The starting design was an 80-residue minibinder against a DUF222 domain-containing protein from Nocardioides, possibly just one domain of it.

Target sequence: MSLTTAAKVEVLSVLVRAGREARAPLTPHDCNTVVETSAHLAEIAPTLPERSPGERARATRSAMELFLSLDCPQLAPELREELAQAVEHVVVRHPATAP

Starting design: MSKKLEKEVEKFEKLAKNPNTPKTEVSEQGMRLVKLARKDGEEALKKLERLAKELKKKKSPHARAVKIHAFLLKFVIKRS

The two are predicted to dock like this:
Amino acid sequence: MSLTTAAKVEVLSVLVRAGREARAPLTPHDCNTVVETSAHLAEIAPTLPERSPGERARATRSAMELFLSLDCPQLAPELREELAQAVEHVVVRHPATAP
Amino acid sequence: MSKKLEKEVEKFEKLAKNPNTPKTEVSEQGMRLVKLARKDGEEALKKLERLAKELKKKKSPHARAVKIHAFLLKFVIKRS
């Protein structure tokens, strides 16, 4: 599974779970934007200047959290953290981010 | 701004300004641009920010995509 697909799947899983719990007041358009942006961030993560996969993954997580705070301010901070953690998890574990 | 980066920015602007461009094509060119521009992309970032404002004003279907790629470019520049 590609890094971008893995990011989409993981983030979508969090959004589906949060939706069942009435925690994600996002339109379908906003959900798609969140999923696609996570894939974009995952795509650039291997090219970041940080030297370790862990550092690159943490930087990507921070970017995802910032994006969500700016573009989806209606999300509770806890859900933003869950979404950003999903991206970090995928990036740090994926073979494409290993040197 | 390098000549190569200039060409990629111009291509992105042309694609995004045309509302009939497929969203996937805008996204692919945007990511090419973001990856290229990390070391000398400040002028490119200004152009993308200006384009995002223009497209939002026109209610273009590509306004949000340009905004997102400007965000990604800013992120990459700050870390270079």

The binder laid two helices against a mostly helical site. From helix 4, I68, F71, L72, F75 and V76 covered a nonpolar patch including target L41, I44, A63 and F67, flanked by salt bridges from binder R64 and R79. Helix 2 and the following loop ran along target H40, E43, I44 and T47. All structures and binding changes here were computed, and none was checked by measurement.

## Candidate 1: I68L and F75Q

Binder I68 rested on target F67, while binder F75 sat among target L41, L48, A59 and A63. Owing to these substitutions, the complex was predicted to weaken sharply. No reliable pose emerged. A polar amide probably suits that greasy pocket poorly, though the leucine may also have contributed.

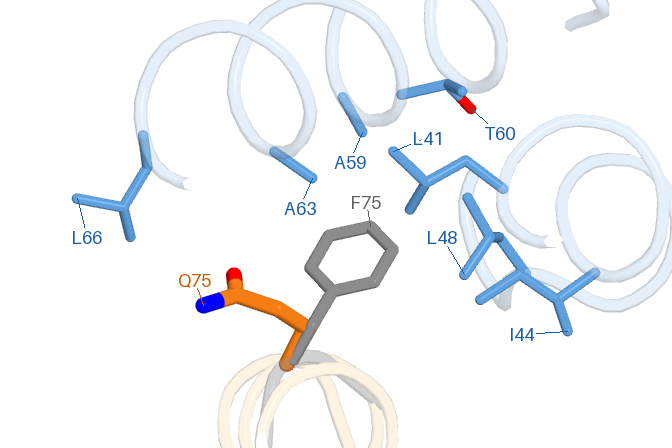
F75Q overlaid on the earlier pose near target L41, L48, A59 and A63, with the old side chain gray, the new one orange and target residues blue. These views use one predicted model apiece and draw its polar contacts as dashes; only those that persist from model to model count as bonds in the text.

## Candidate 2: V34I and F71L

Binder V34 touched target I44, and binder F71 lay against target A63, L66 and F67. The model suggested that this pair left affinity far lower than before. The binder could not be placed with confidence. Both substitutions stayed hydrophobic, so shape may matter: leucine lacks the ring's broad face, and isoleucine adds bulk.

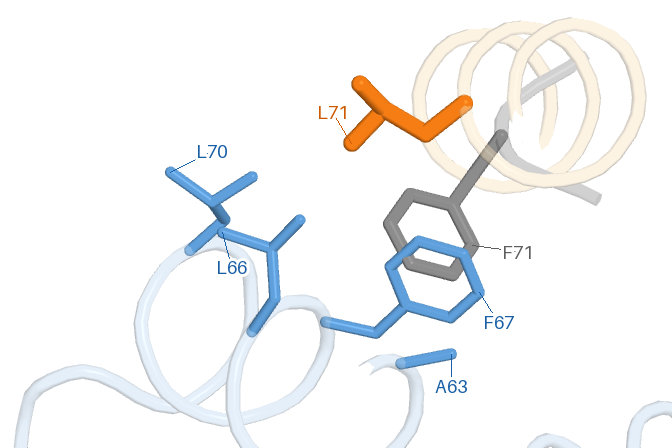
F71L beside target A63, L66, F67 and L70.

## Candidate 3: F71Y and F75Y

Both binder phenylalanines, which met the target on either side of its A63, gained a hydroxyl. Predicted binding afterward was much weaker, with no dependable pose. Burying a hydroxyl without a partner is costly, which could apply at either position.

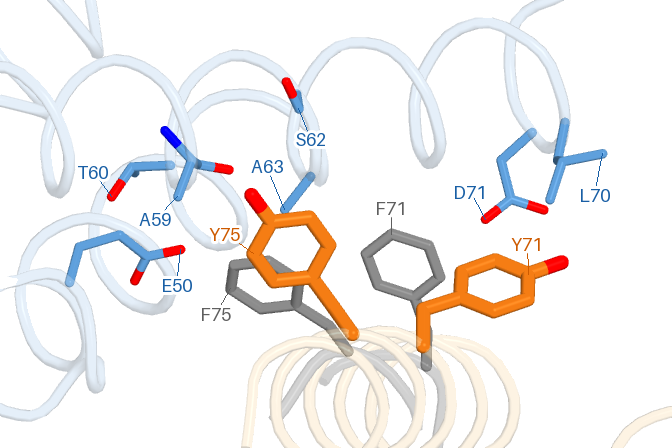
F71Y and F75Y near target A59, T60, A63 and L70.

## Candidate 4: F71G and V76A

This removed the binder's ring from target A63, L66 and F67 and trimmed its valine against target I44. With both cuts, the modelled complex weakened greatly and had no well-defined arrangement. Lost nonpolar surface was a likely cause, and glycine also tends to destabilize helices.

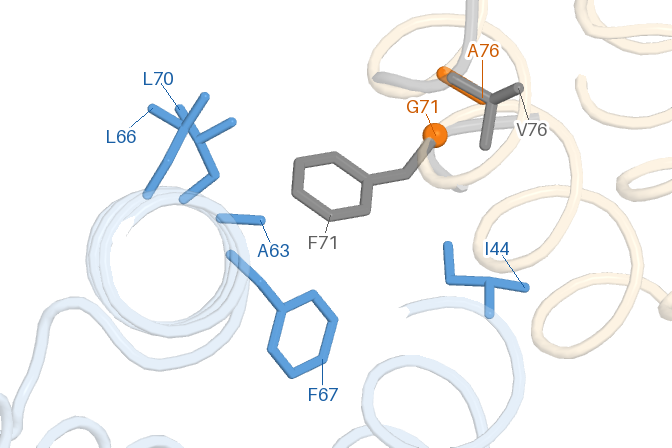
F71G and V76A overlaid on the earlier pose, with target I44, A63, L66 and F67.

## Candidate 5: M31Y and V76A

Binder M31 stretched across target H40, E43 and I44, and binder V76 also met I44. The model put affinity far below the starting level. A76 still reached I44, but Y31 did not, instead touching H40 and hydrogen bonding to E43. Binder S27 and R38 lost their hydrogen bonds to target H40 and the T47 backbone, suggesting that the rigid ring may have unsettled helix 2.

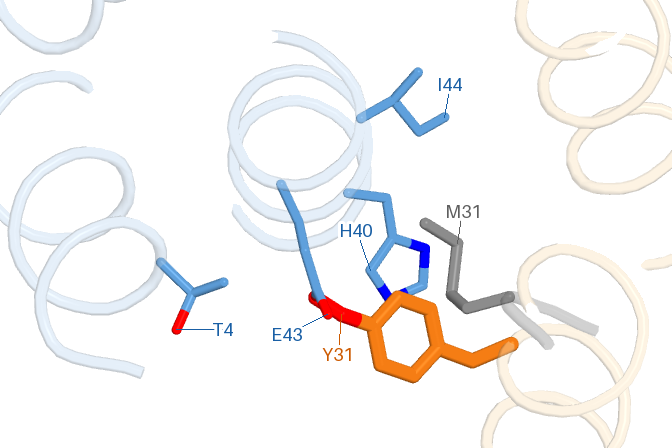
M31Y beside target H40, E43 and I44.

## Candidate 6: S27N and F71H

Binder S27 hydrogen bonded to target H40, and binder F71 covered target A63, L66 and F67. Binding after these substitutions was computed to be far weaker, and the placement was uncertain. Histidine may be too polar for that patch, although the longer asparagine could share the blame.

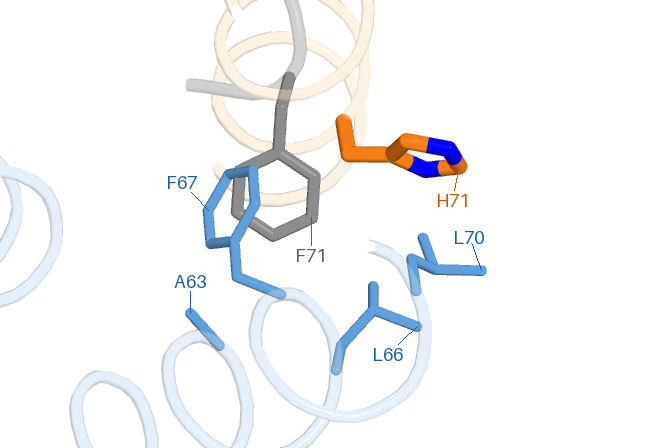
F71H with target A63, L66, F67 and L70.

## Candidate 7: R64Q and I68N

Binder R64 formed salt bridges with target D30 and D71 and contacted H29 and T33, while binder I68 leaned on target F67. Owing to the two amides, the predicted complex weakened severely. Q64 kept only T33, and N68 merely grazed its target neighbors. Losing both charge pairing and nonpolar contact plausibly explained the drop.

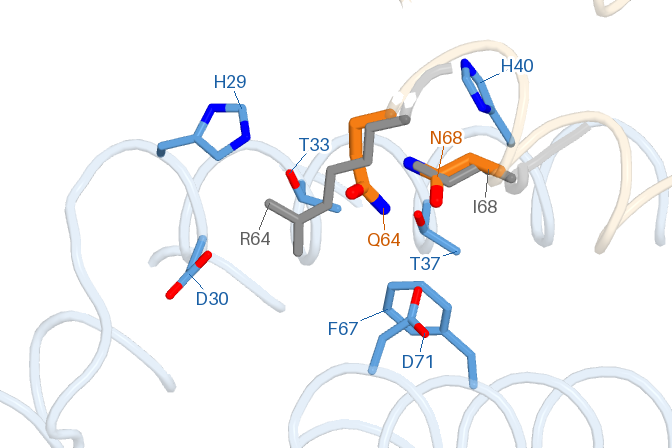
R64Q and I68N near target D30, T33, F67 and D71.

## Candidate 8: I68G and V76I

Binder I68 and V76 contacted target F67 and I44, respectively. The model suggested that changing them left affinity much lower. I76 still met I44, but G68 hardly reached F67, and binder R64 lost its hydrogen bond to target H29. The missing side chain at 68 seemed the likelier cause.

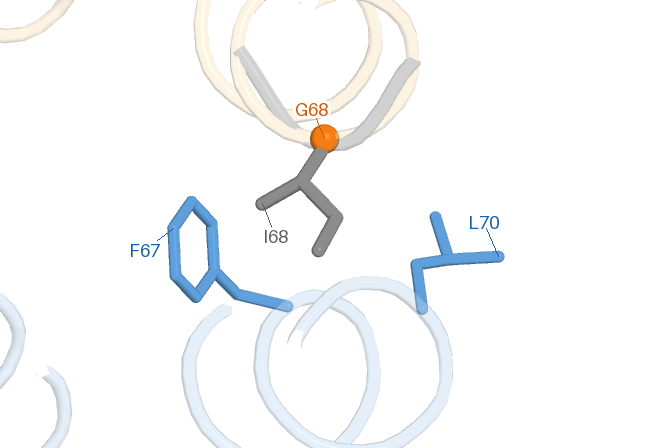
I68G near target F67 and L70, with the old binder overlaid on the new pose.

## Candidate 9: V34Y and K67Y

Binder V34 sat against target I44, whereas binder K67 only brushed target D71. Expected binding with the two tyrosines was far weaker, and no convincing pose was found. A large ring may not fit the valine's space, and a positive charge near an acid was also lost.

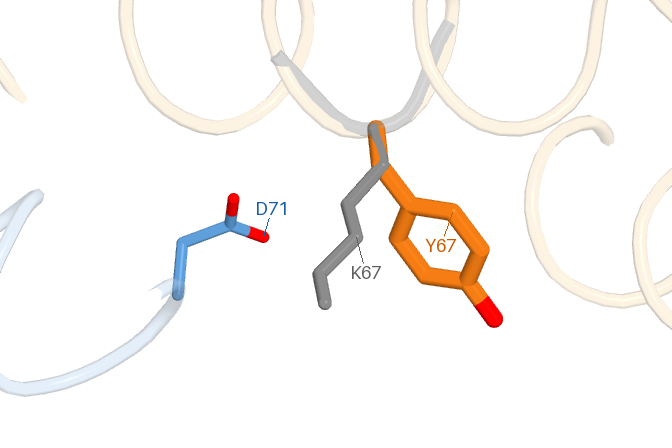
K67Y overlaid on the earlier pose beside target D71.

## Candidate 10: K23H and R79H

Binder K23 had no steady target contact, while binder R79 lay against target P49 and formed a salt bridge with E50. Owing to the two histidines, the complex was predicted to strengthen. H23 stayed unengaged, but H79 nestled against target L48 and hydrogen bonded to E50. A compact ring may suit this loop, though neither substitution was tested alone. This became the working design.

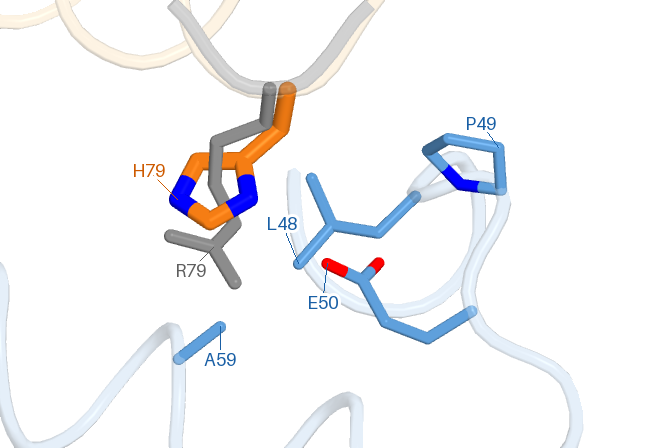
R79H beside target L48, P49 and E50.

## Candidate 11: R64N and F75W

In the working design, R64 paired with target D30 and D71, and F75 contacted target L41, I44, L48, A59 and A63. The model suggested that these substitutions lowered affinity. N64 touched target H29 and hydrogen bonded to T33 but made no salt bridges. W75 added target T60, yet binder I68 and H79 lost target F67 and L48, perhaps displaced by the larger ring.

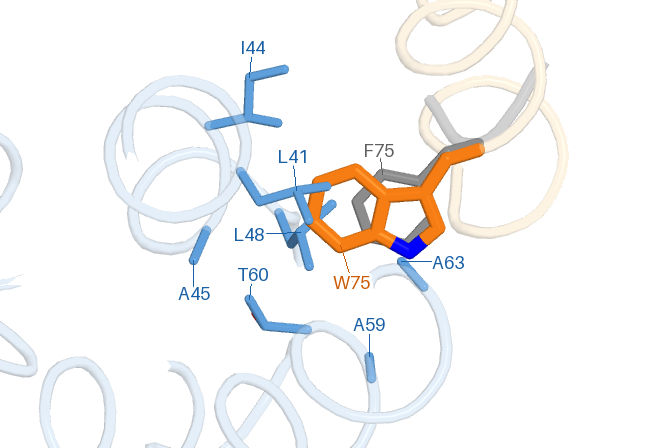
F75W among target L41, I44, L48, A59, T60 and A63.

## Candidate 12: K67L and I68W

Binder K67 skimmed target D71, and binder I68 rested against target F67. Predicted binding after this pair was much weaker, without a trustworthy pose. Tryptophan may have been too bulky here, though its effect could not be separated from losing the lysine.

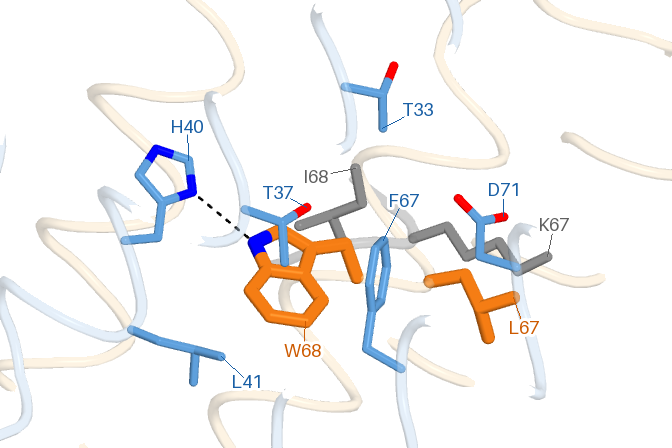
K67L and I68W near target T37, H40, F67 and D71.

## Candidate 13: R38I and I68E

Binder R38, in a loop, hydrogen bonded to target T47, including its backbone, and binder I68 met target F67. With these substitutions, the modelled complex weakened drastically and its geometry was unresolved. Isoleucine's side chain cannot donate hydrogen bonds, and glutamate probably sat badly by target F67 and the acidic D71.

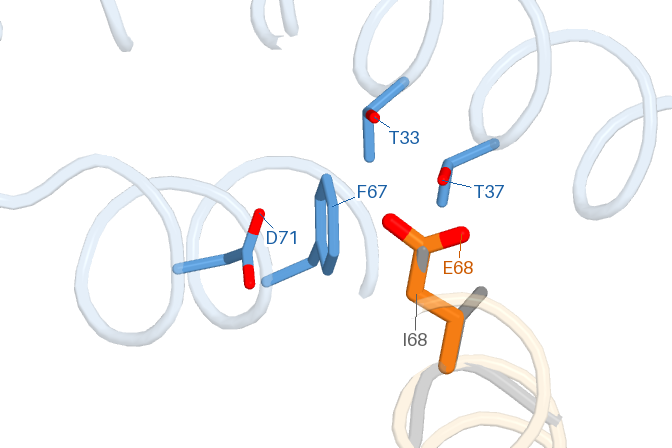
I68E overlaid on the earlier pose near target T33, T37, F67 and D71.

## Candidate 14: R38L and R64S

These binder arginines held opposite ends of the site, R38 at target T47 and R64 at target D30 and D71. The model suggested that replacing them left affinity far lower. L38 scarcely reached T47, and S64 had no lasting contact. Binder H79 picked up target A59, apparently too little to offset the lost polar bonds.

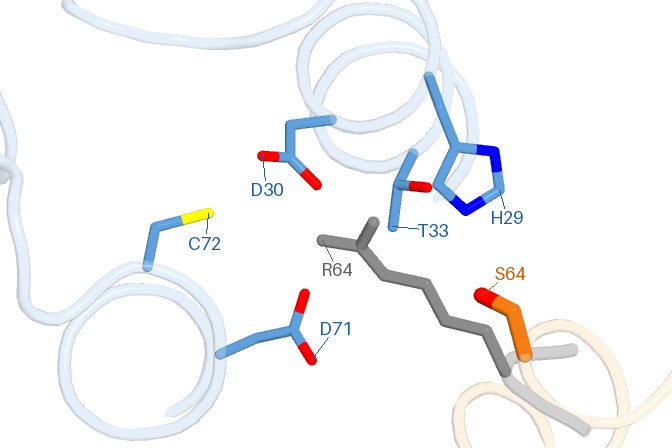
R64S near target H29, D30, T33 and D71.

## Candidate 15: R64Q and F75W

Again, binder R64 was paired with the target's two aspartates and binder F75 filled the pocket by target L41. Computed binding after these substitutions was far weaker than the working design's. Q64 touched target T33 and hydrogen bonded to D71, while W75 gained target T60 but lost A59. Only position 64 differed from candidate 11, so asparagine appeared less damaging than glutamine alongside W75, though neither could replace the charge.

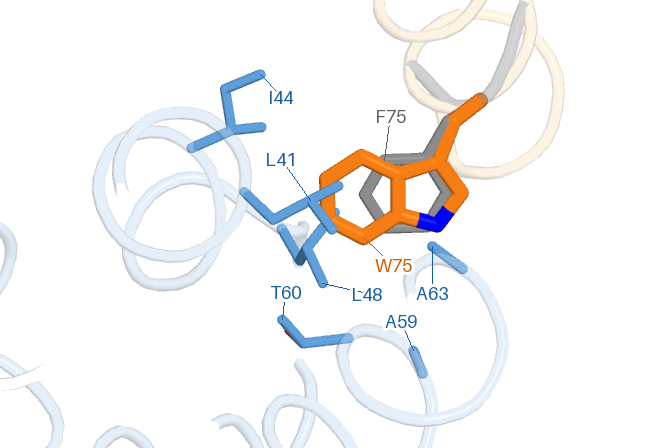
F75W with target L41, I44, L48, A59, T60 and A63.

## Candidate 16: H69L and L72N

Binder H69 only grazed target H40, while binder L72 sat against target H40, L41 and I44. Owing to this pair, the complex was expected to weaken greatly. The model settled on no clear pose. Putting a polar amide in the middle of the nonpolar face was the more plausible cause.

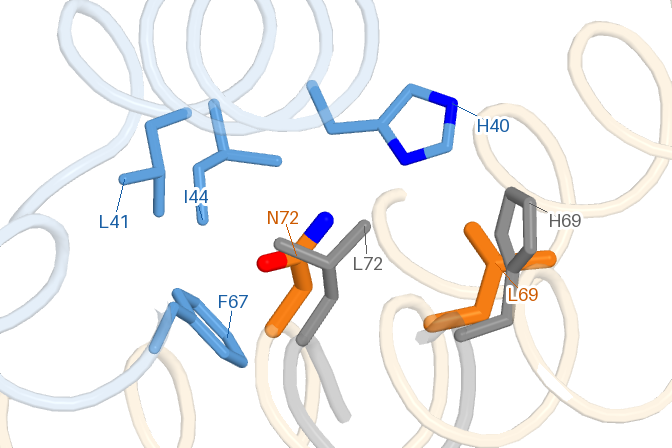
H69L and L72N near target H40, L41, I44 and F67.

## Candidate 17: K47L and H69Q

Binder K47, on helix 3, made no consistent target contact, and binder H69 lightly touched target H40. The model suggested that these substitutions left affinity higher than before. L47 remained off the interface and Q69 still only brushed H40, so the contacts did not explain the gain. Both were carried into the working design.

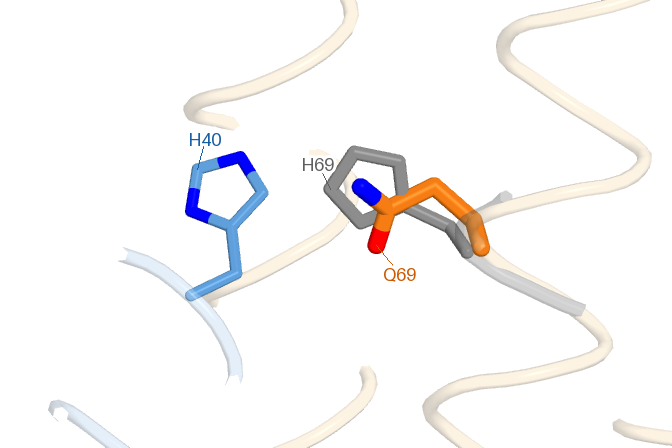
H69Q beside target H40.

## Candidate 18: F75M and V76W

Binder F75 occupied the pocket lined by target L41, I44, L48, A59 and A63, with binder V76 against I44. Binding after these substitutions was predicted to be much weaker. The pose shifted, leaving M75 on only target A63 and L66. W76 kept I44 and hydrogen bonded to target T47, but binder M31 lost target E43 and I44, and binder R38 lost a hydrogen bond to T47. Emptying the pocket while adding bulk beside it probably moved the binder.

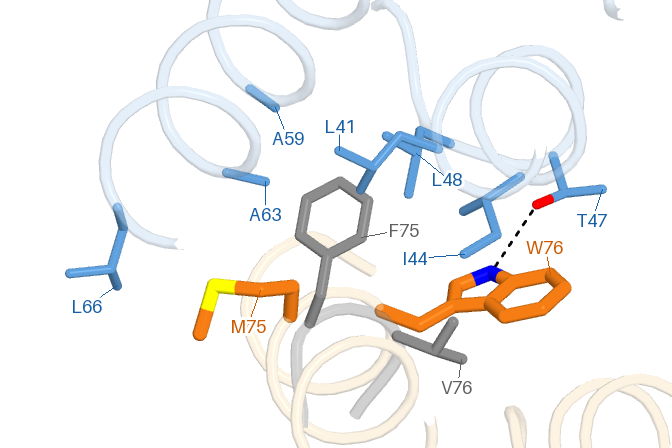
F75M and V76W near target I44, T47, A63 and L66.

## Candidate 19: T24D and E28Q

Neither binder residue, both on helix 2, had a stable target contact. Owing to these substitutions, the predicted complex strengthened. Q28 remained unengaged, and D24 sat near the like-charged target E36, normally a drawback. However, binder H23 and S27 gained hydrogen bonds to E36, while binder R38 and H79 lost some contact with target T47 and L48. The benefit may have come indirectly, through a small adjustment of helix 2. Both substitutions were kept.

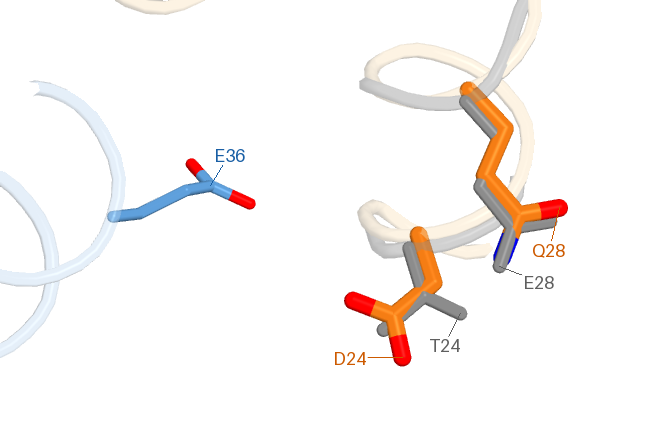
T24D and E28Q with target E36.

## What the predictions favor

Candidate 19 was the best overall, combining K23H, T24D, E28Q, K47L, H69Q and R79H. Its interface was confidently modelled, and its predicted binding was far better than the starting design's.

Final design: MSKKLEKEVEKFEKLAKNPNTPHDEVSQQGMRLVKLARKDGEEALKLLERLAKELKKKKSPHARAVKIQAFLLKFVIKHS

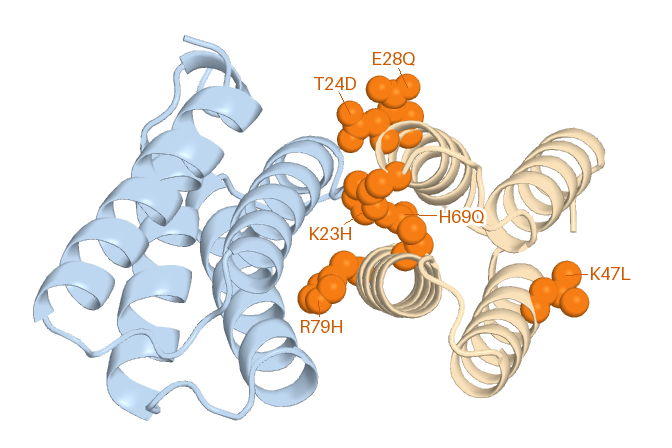
The final complex, with the target pale blue, the binder pale orange and the side chains that differ from the start as orange spheres.

Substitutions always came in pairs, so preferences at single positions were inferences. The predictions favored keeping the binder's nonpolar center: phenylalanine at 71 over target A63, L66 and F67, phenylalanine at 75 in the pocket by target L41 and L48, isoleucine at 68 against target F67, and M31, V34, L72 and V76 around target I44.

Around that center, they favored arginine at binder 64 for target D30 and D71, and at 38 for the target T47 backbone. The best design also kept binder K35 paired with target E43, used binder H23 and S27 to hydrogen bond to target E36, and had binder H79 hydrogen bonding to target R51.

The predicted gains all came from peripheral or noncontacting positions. What the models argued against was making the central side chains polar, shrinking or enlarging them, or removing the arginines at 38 and 64.